# Mutating a minibinder against a Cryobacterium acetyltransferase

Target, an acetyltransferase from an unclassified Cryobacterium (possibly one domain of it): MIVSALRIVRAVIAFRMAGAHVNGTPRVFGRLPQVRNKGTLNIGSGFQVRGQRFRVGIAVDRDGTLNIGEHVFLNQGVSIAARTTITIGDHTKIADLVTIQDTNYHRVSPDEPVVSAPITIGRNVWLGRLSIISPGVTIGDNAVVAAGSIVTKDVMPNTVVAGTPAKFLRSFTTPPGWVRD

Starting minibinder, 71 residues: DDDDDDDDDEEMRKQFLEDPEAGKVLFKIFYKIGIEIAEKNGLDIEKFEKFLYRYLHSLFIGSGDDFDFDD

Here is the predicted structure of the unmutated complex.
Amino acid sequence: MIVSALRIVRAVIAFRMAGAHVNGTPRVFGRLPQVRNKGTLNIGSGFQVRGQRFRVGIAVDRDGTLNIGEHVFLNQGVSIAARTTITIGDHTKIADLVTIQDTNYHRVSPDEPVVSAPITIGRNVWLGRLSIISPGVTIGDNAVVAAGSIVTKDVMPNTVVAGTPAKFLRSFTTPPGWVRD
Amino acid sequence: DDDDDDDDDEEMRKQFLEDPEAGKVLFKIFYKIGIEIAEKNGLDIEKFEKFLYRYLHSLFIGSGDDFDFDD
């Protein structure tokens, strides 16, 4: 209990000193996330982060916004970079080494702009380990992105997608308000 | 693990010890927050205060001899 409470204090210090607006008491297991926040970082209650083997990295650029909902879980080595707006809905579980980046940072060619566009991830989504979410993607509620997938197009609610690039595999139904274990 | 906590504490300490007056202000702010966390978790406040004080002192105030406890 004392050690667990000290770890909560540690996490609150780290996030608040990085300029985050944090609701409730975040839980960090292992190393603290590496947070570089020059913009707006909002973290909902029940936030959990793992960093035992690989630290989570969070970068929010000067004009960027990262909104993390309630009861969001980030596993080890998750990397989130917001230059525009990234929103992660409540109860979403993000597995190891997932990358969520709303900008490509560099042009493909001299005549093309840098692609930067908001990412919206719904509630109760499961992003499988090593998946990549590209700029401009919307992932609907309850969706599942299979491990190792590269998501370049919107994902419908209550669907499973997989592959590089990710494609529709199947749909499913959920009771209202269902939260993935 | 405890080793992960030590590494993270050292990173934070390096950041905060450059301005002793800011460190004192931050100590007071986070001491109050730490007590609130302990109350929410039903801890023995008198016991927890000792660990909280030592931790925040190490982080924001600093000491030359951080902890050579032989007991």

The site centres on the target's N-terminal helix, where hydrophobic residues from Ile2 to Met17 are interspersed with Arg7, Arg10 and Arg16. Nearby target loops add Arg31, Leu32 and Arg55. The binder's acidic helix 1 faces the arginine-rich side, while its helices 2 and 3 lay nonpolar side chains along the target helix.

All structures and outcomes here are computed predictions, not measurements, and real binding may differ. Mutations are always in the binder, and each mutant is compared with the incumbent, the best design so far.

## The arginine patch and the middle of the target helix

Mutant 1, p.Asp9Glu + p.Phe60Leu, scores far below the starting design, which remains the incumbent. Binder Asp9 forms a salt bridge with target Arg10, and binder Phe60 rests on target Ile13. The mutations keep the charge of one and the hydrophobicity of the other, yet no reliable complex is predicted, so length or shape may matter.

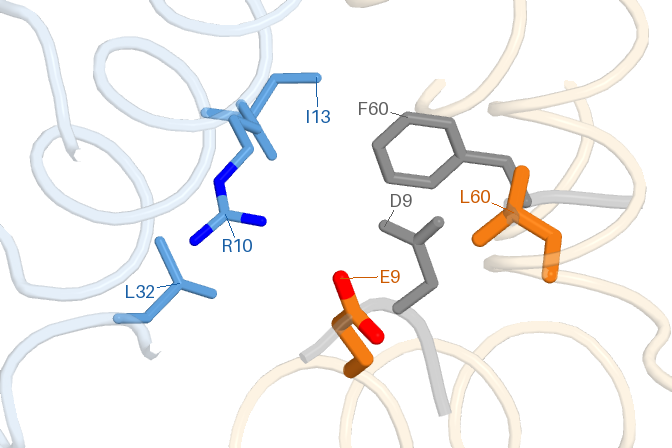
Binder mutations p.Asp9Glu + p.Phe60Leu, with old side chains in gray, new ones in orange, and target Arg10, Ile13 and Leu32 in blue. The close-ups each come from a single predicted structure, whose polar contacts are dashed; the text counts only contacts that most of the models share.

In mutant 2, p.Glu11Asp + p.Leu56Ser, predicted affinity falls sharply. Binder Glu11 pairs with target Arg31 and Arg55, while binder Leu56 grazes target Val9 and Ile13. The mutant's placement is uncertain. A shorter acid may not reach the arginines, or serine may weaken the packing of helix 3.

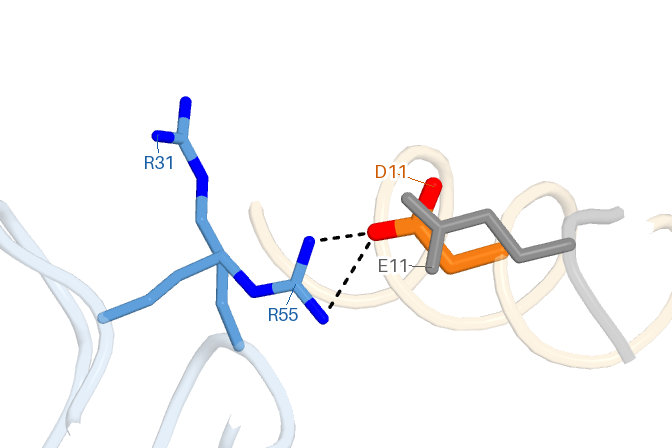
Binder p.Glu11Asp beside target Arg31 and Arg55.

With mutant 3, p.Asp4Ser + p.Met12Leu, predicted binding is essentially unchanged, and the incumbent stays. Binder Ser4 lies against target Gly30 and Arg31 as the aspartate does. Binder Leu12 retains methionine's contacts with target Arg10 and Leu32 and adds Ala14, suggesting that either nonpolar side chain can fill this space.

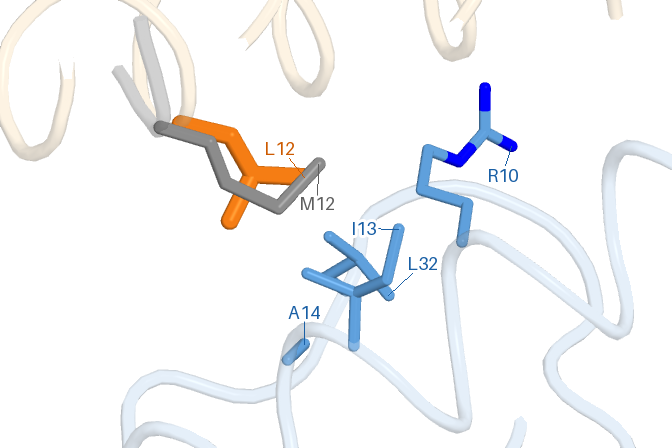
Binder p.Met12Leu among target Arg10, Ile13, Ala14 and Leu32.

Mutant 4, p.Asp4Gln + p.Tyr55Val, is predicted to bind much worse. In the incumbent, Tyr55 of helix 3 lies across target Leu6 and Arg10 and hydrogen-bonds to that arginine. Valine has neither the reach nor the hydroxyl. It is the likelier cause, though the mutant yields no dependable geometry and glutamine at binder position 4 is not tested alone.

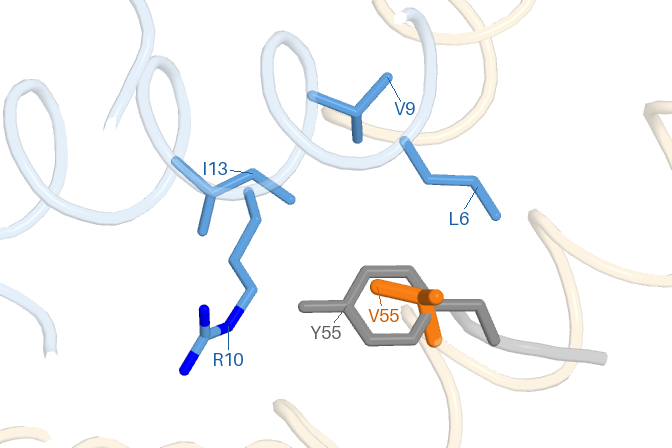
Binder p.Tyr55Val facing target Leu6, Val9, Arg10 and Ile13.

For mutant 5, p.Met12Ser + p.Ile37Tyr, predicted binding is greatly reduced, with no clear docking position. Serine removes most of the side chain that meets target Arg10 and Leu32. On helix 2, tyrosine puts a large ring where binder Ile37 fits against target Ile8 and Val9. Either a cavity or crowding could be responsible.

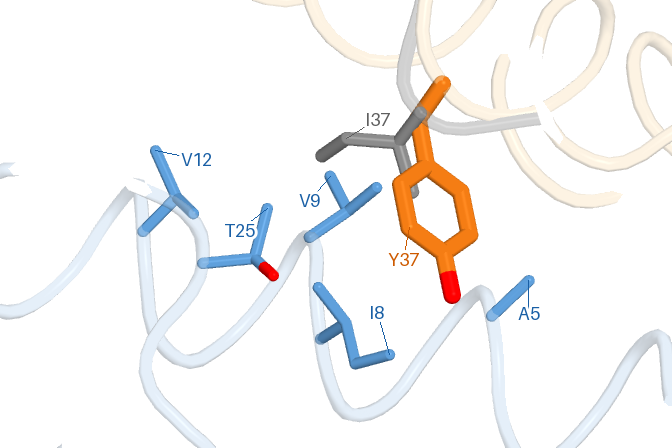
Binder p.Ile37Tyr near target Ala5, Ile8, Val9, Val12 and Thr25.

Mutant 6 combines p.Phe51Ala + p.Tyr55Thr and scores far below the incumbent. Helix 3 gives up the ring that covers target Ile2 as well as the one that meets target Leu6 and Arg10. The complex becomes uncertain, plausibly because the small replacements leave hydrophobic surface uncovered.

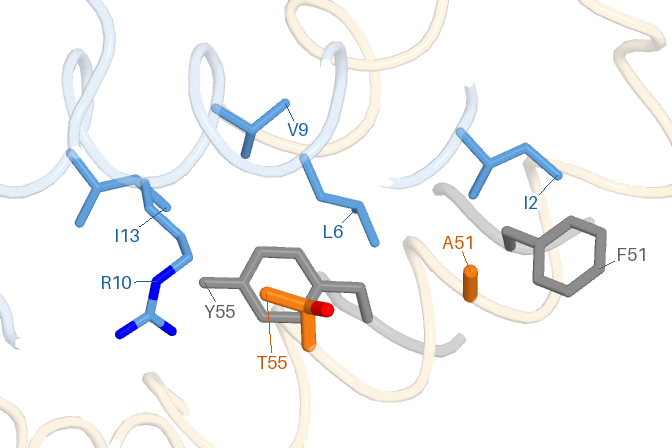
Binder p.Phe51Ala + p.Tyr55Thr along target Ile2, Leu6, Val9, Arg10 and Ile13.

Mutant 7, p.Asp8Pro + p.Leu26Met, scores about level with the incumbent and is not kept. Binder Asp8 has a salt bridge to target Arg31 and a hydrogen bond to the backbone of target Leu32; proline retains only packing against Leu32. On helix 2, Met26 merely brushes target Met17, which leucine contacts more fully. Binder Asp4 also leaves target Gly30 and Arg31, and binder Asp5 loses its bridge to target Arg7, while binder Met12 gains target Ile13. The start of helix 1 appears adaptable.

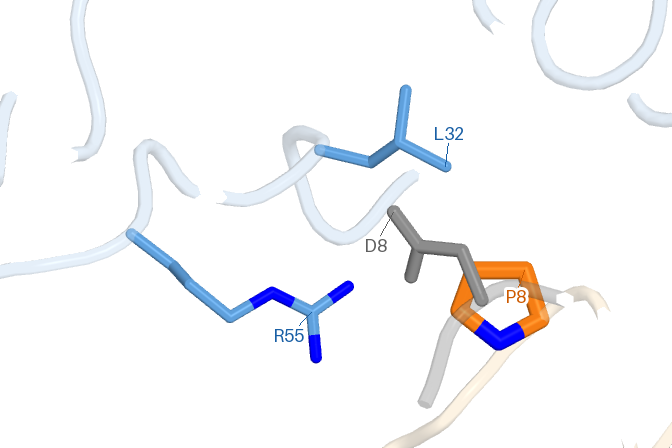
Binder p.Asp8Pro near target Leu32 and Arg55, with the old binder overlaid on the new pose.

## The hydrophobic face and its flanking charges

Mutant 8 carries p.Leu26Phe + p.Phe48Asn, and predicted affinity falls steeply. Binder Phe48 of helix 3 covers target Ile2, Ala5 and Leu6, a nonpolar patch that probably suits a small amide poorly. Extra bulk beside target Met17 may also interfere, but there is no trustworthy complex to inspect.

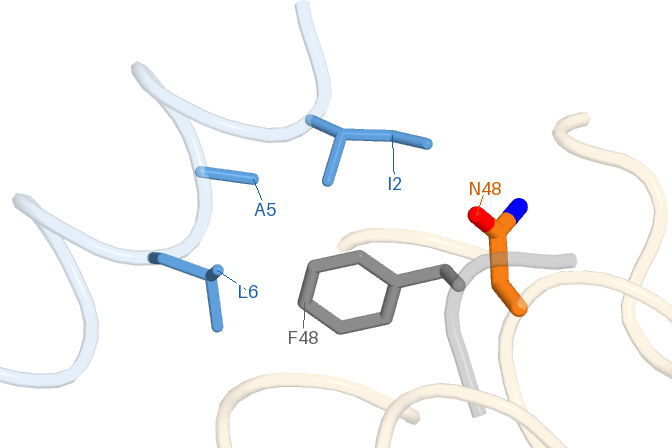
Binder p.Phe48Asn by target Ile2, Ala5 and Leu6, with the mutant overlaid on the incumbent's pose.

Mutant 9, p.Ile37Leu + p.Lys47Glu, is predicted to bind far worse and finds no settled position. Leucine moves the branch point of the side chain facing target Ile8 and Val9. Glutamate reverses the charge of binder Lys47, which leans on target Ile2. Altered fit and repulsion within an already acidic binder are both possible causes.

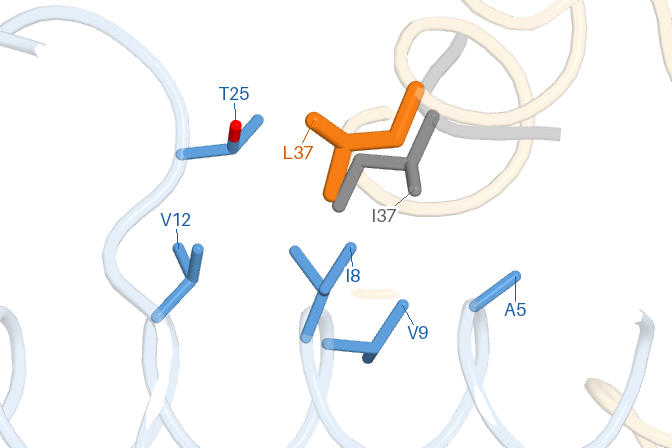
Binder p.Ile37Leu amid target Ala5, Ile8, Val9, Val12 and Thr25.

In mutant 10, p.Leu52Met + p.Leu56Phe, predicted binding is strongly reduced. Binder Leu52 sits against target Val9, with binder Leu56 a turn away at the edge of target Val9 and Ile13. Longer or bulkier side chains may not fit between the helices, although the modelled arrangement is too doubtful to confirm this.

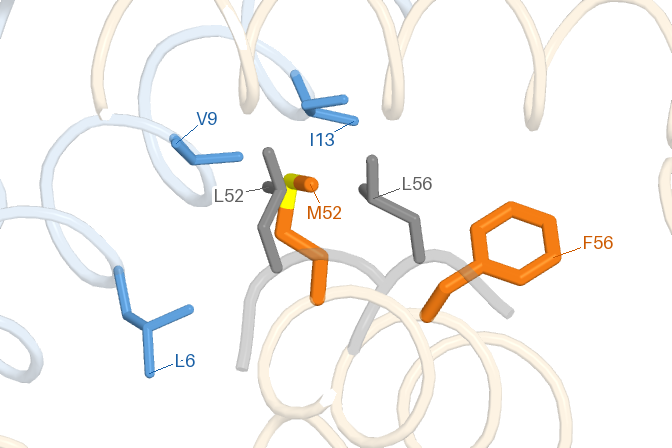
Binder p.Leu52Met + p.Leu56Phe opposite target Leu6, Val9 and Ile13.

Mutant 11, p.Glu11Val + p.Tyr55Glu, scores far below the incumbent and cannot be placed reliably. Valine cannot form salt bridges with target Arg31 and Arg55. Glutamate at binder position 55 could in principle pair with target Arg10, but it is probably a poor substitute for a ring against target Leu6.

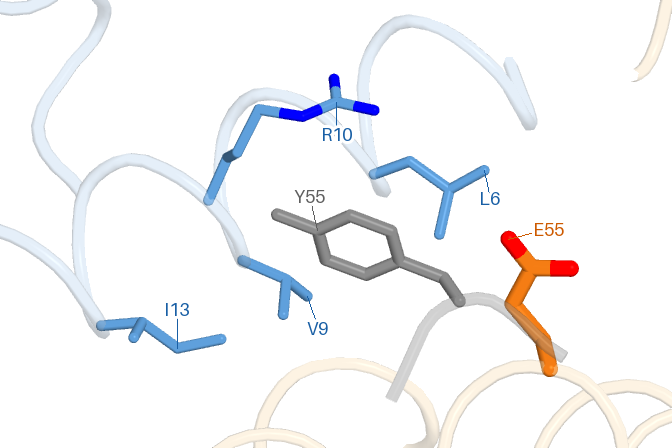
Binder p.Tyr55Glu with target Leu6, Val9, Arg10 and Ile13, the mutant superposed on the incumbent's pose.

For mutant 12, p.Glu11Trp + p.Phe60Trp, predicted affinity falls, though less steeply than for mutant 11. One tryptophan removes the charge facing target Arg31 and Arg55, and the other enlarges the ring on target Ile13. Large aromatics might preserve some packing, but the binding mode is unresolved.

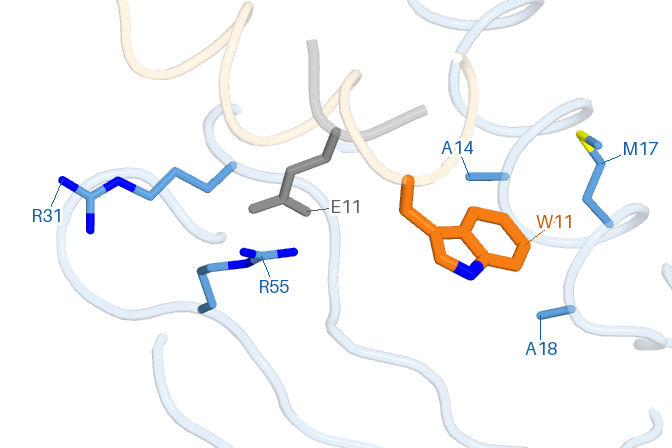
Binder p.Glu11Trp near target Ala14, Met17, Ala18, Arg31 and Arg55.

Mutant 13, p.Phe30Tyr + p.Phe60Val, is predicted to bind much worse, with no convincing complex. Binder Phe30 of helix 2 nestles among target Val12, Ile13 and Met17, where an added hydroxyl may be buried without a partner. Valine at binder position 60 probably also covers less of target Ile13.

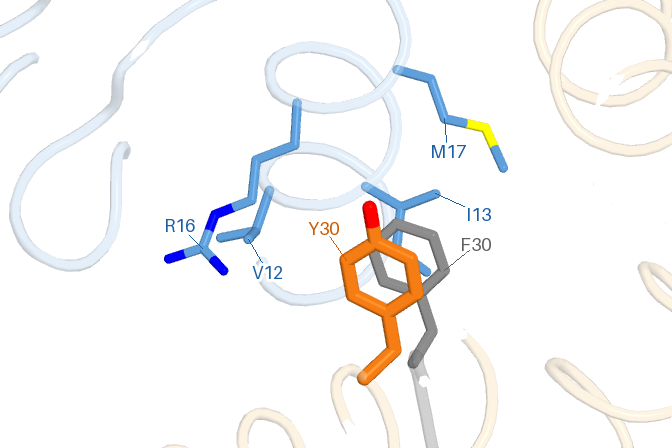
Binder p.Phe30Tyr against target Val12, Ile13, Arg16 and Met17.

With mutant 14, p.Leu26Asp + p.Leu43Gln, predicted binding is severely reduced. In the incumbent, Leu26 touches target Met17, and Leu43, in the loop after helix 2, touches target Met1. Both become polar, and the docking turns uncertain. Lost hydrophobic contact or the new negative charge could explain this.

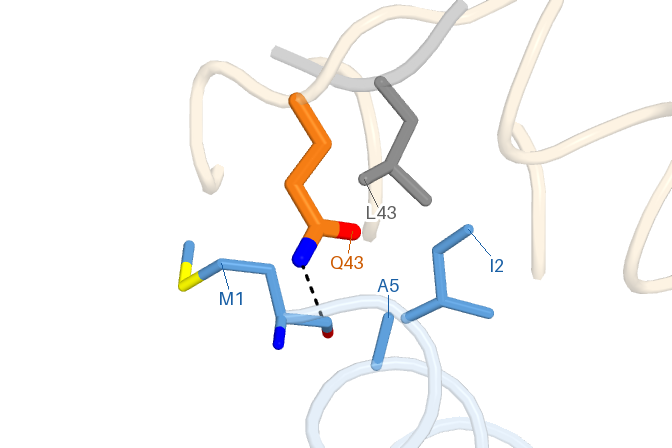
Binder p.Leu43Gln next to target Met1, Ile2 and Ala5.

Mutant 15, p.Glu11Ala + p.Phe48Ile, scores far below the incumbent, which is still the starting design. Alanine cannot pair with target Arg31 and Arg55, and isoleucine may not span target Ile2, Ala5 and Leu6 as phenylalanine does. No well-defined complex emerges, and the two effects cannot be separated.

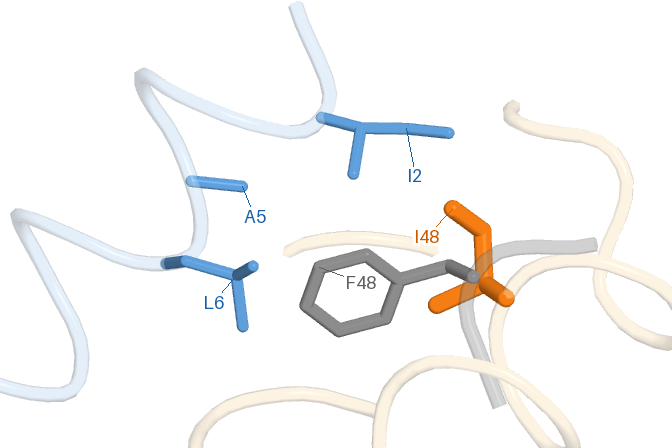
Binder p.Phe48Ile at target Ile2, Ala5 and Leu6, with the mutant placed on the incumbent's pose.

## The two ends of the target helix

In mutant 16, p.Asn41Met + p.Phe51Ala, predicted binding is improved, and both mutations pass into a new incumbent. Binder Asn41 of helix 2 only skims target Met1 and Ile8, whereas methionine packs against target Met1, Ala5 and Ile8. A flexible nonpolar chain plausibly suits this patch better than an amide.

Binder Ala51 makes only glancing contact with target Ile2 and Leu6. Binder Asp4, Asp7 and Lys47 also lose their packing against target Gly30, Arg31 and Ile2, respectively. Since p.Phe51Ala is tolerated here, p.Tyr55Thr becomes the likelier cause of the fall in mutant 6, although the methionine could be masking a cost.

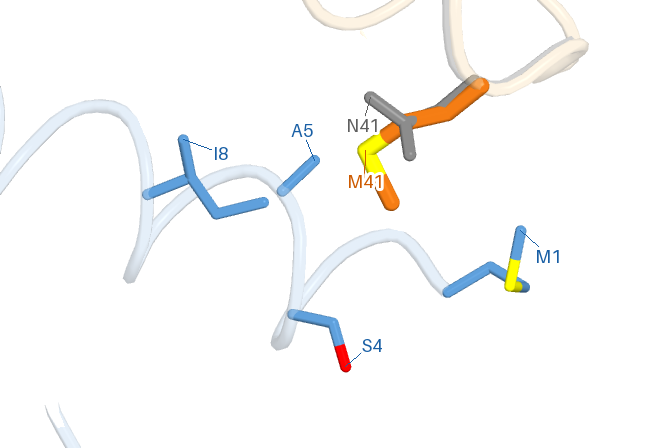
Binder p.Asn41Met alongside target Met1, Ser4, Ala5 and Ile8.

Mutant 17 adds p.Asp7Glu + p.Leu26Asn, and predicted affinity rises sharply, making it the incumbent. Binder Asp7 scarcely reaches target Arg31; glutamate, one methylene longer, packs against it and forms a salt bridge. Binder Asn26 keeps leucine's contact with target Met17, so that position need not be hydrophobic. The new bridge is an appealing explanation, but neither mutation is tested alone.

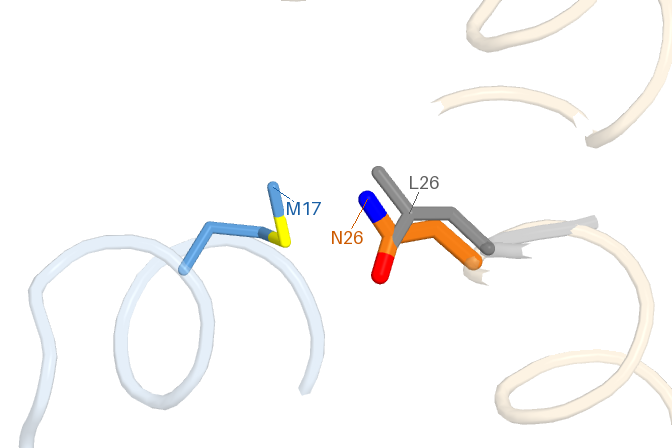
Binder p.Leu26Asn beside target Met17.

Mutant 18, p.Ile45Leu + p.Leu59Ile, is predicted to bind far worse and is discarded. Both positions are in helix 3. Binder residue 45 has no consistent target contact in either form, and residue 59 loses a faint one with target Ile13. Target Leu6 trades binder Tyr55 for binder Leu52, and binder Met12 picks up target Ile13. These small shifts do not explain so large a fall; altered packing within the binder is one possibility.

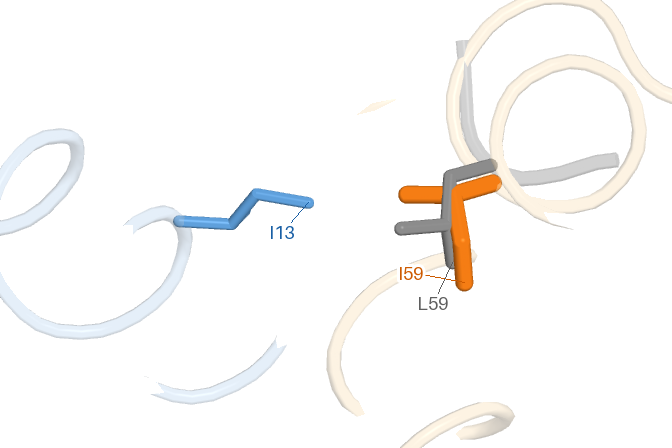
Binder p.Leu59Ile near target Ile13.

## The whole interface

The best design is mutant 17, which carries p.Asp7Glu + p.Leu26Asn + p.Asn41Met + p.Phe51Ala. It scores far above the starting design, and its interface is predicted with confidence.

Final sequence: DDDDDDEDDEEMRKQFLEDPEAGKVNFKIFYKIGIEIAEKMGLDIEKFEKALYRYLHSLFIGSGDDFDFDD

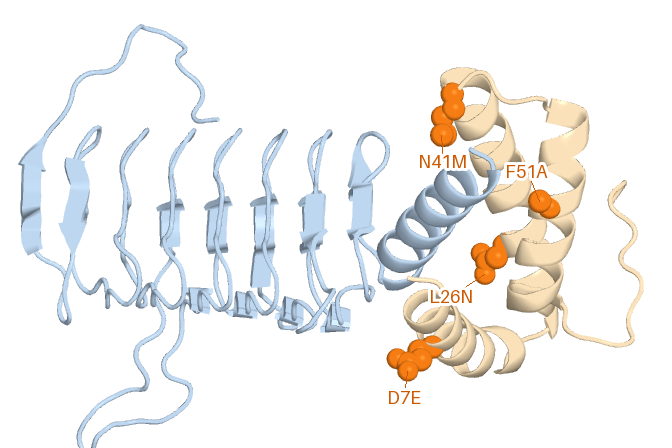
The final complex, with the target in pale blue, the binder in pale orange, and side chains that differ from the start as orange spheres.

The predictions favor a binder that meets the target's arginines with acids. Binder Asp5 pairs with target Arg7 and Arg10, and binder Asp9 with Arg10. Binder Glu7, Asp8 and Glu11 gather around target Arg31, the latter two also reaching target Arg55. Glutamate's length appears useful at binder positions 7 and 11, and every mutant that replaces Glu11 scores lower.

Along the target helix, they favor closely fitted hydrophobic side chains. Binder Met41, Leu43 and Phe48 cover its beginning, binder Ile37 and Leu52 meet target Val9, and binder Phe16, Phe30 and Phe60 surround target Ile13 and Met17. Binder Tyr55 supplies both a ring against target Leu6 and a hydrogen bond to target Arg10. There is more latitude at binder position 12, which accepts methionine or leucine, and at positions 4, 8, 26 and 51.

The changes to avoid, on these predictions, are losing the binder's rings at 48, 55 and 60, shortening or neutralizing Glu11, and adding polar groups at 30 or 43. Even conservative swaps at 37, 45, 52 and 59 appear in mutants predicted to bind far worse. Because all mutations come in pairs, each single-position preference remains an inference.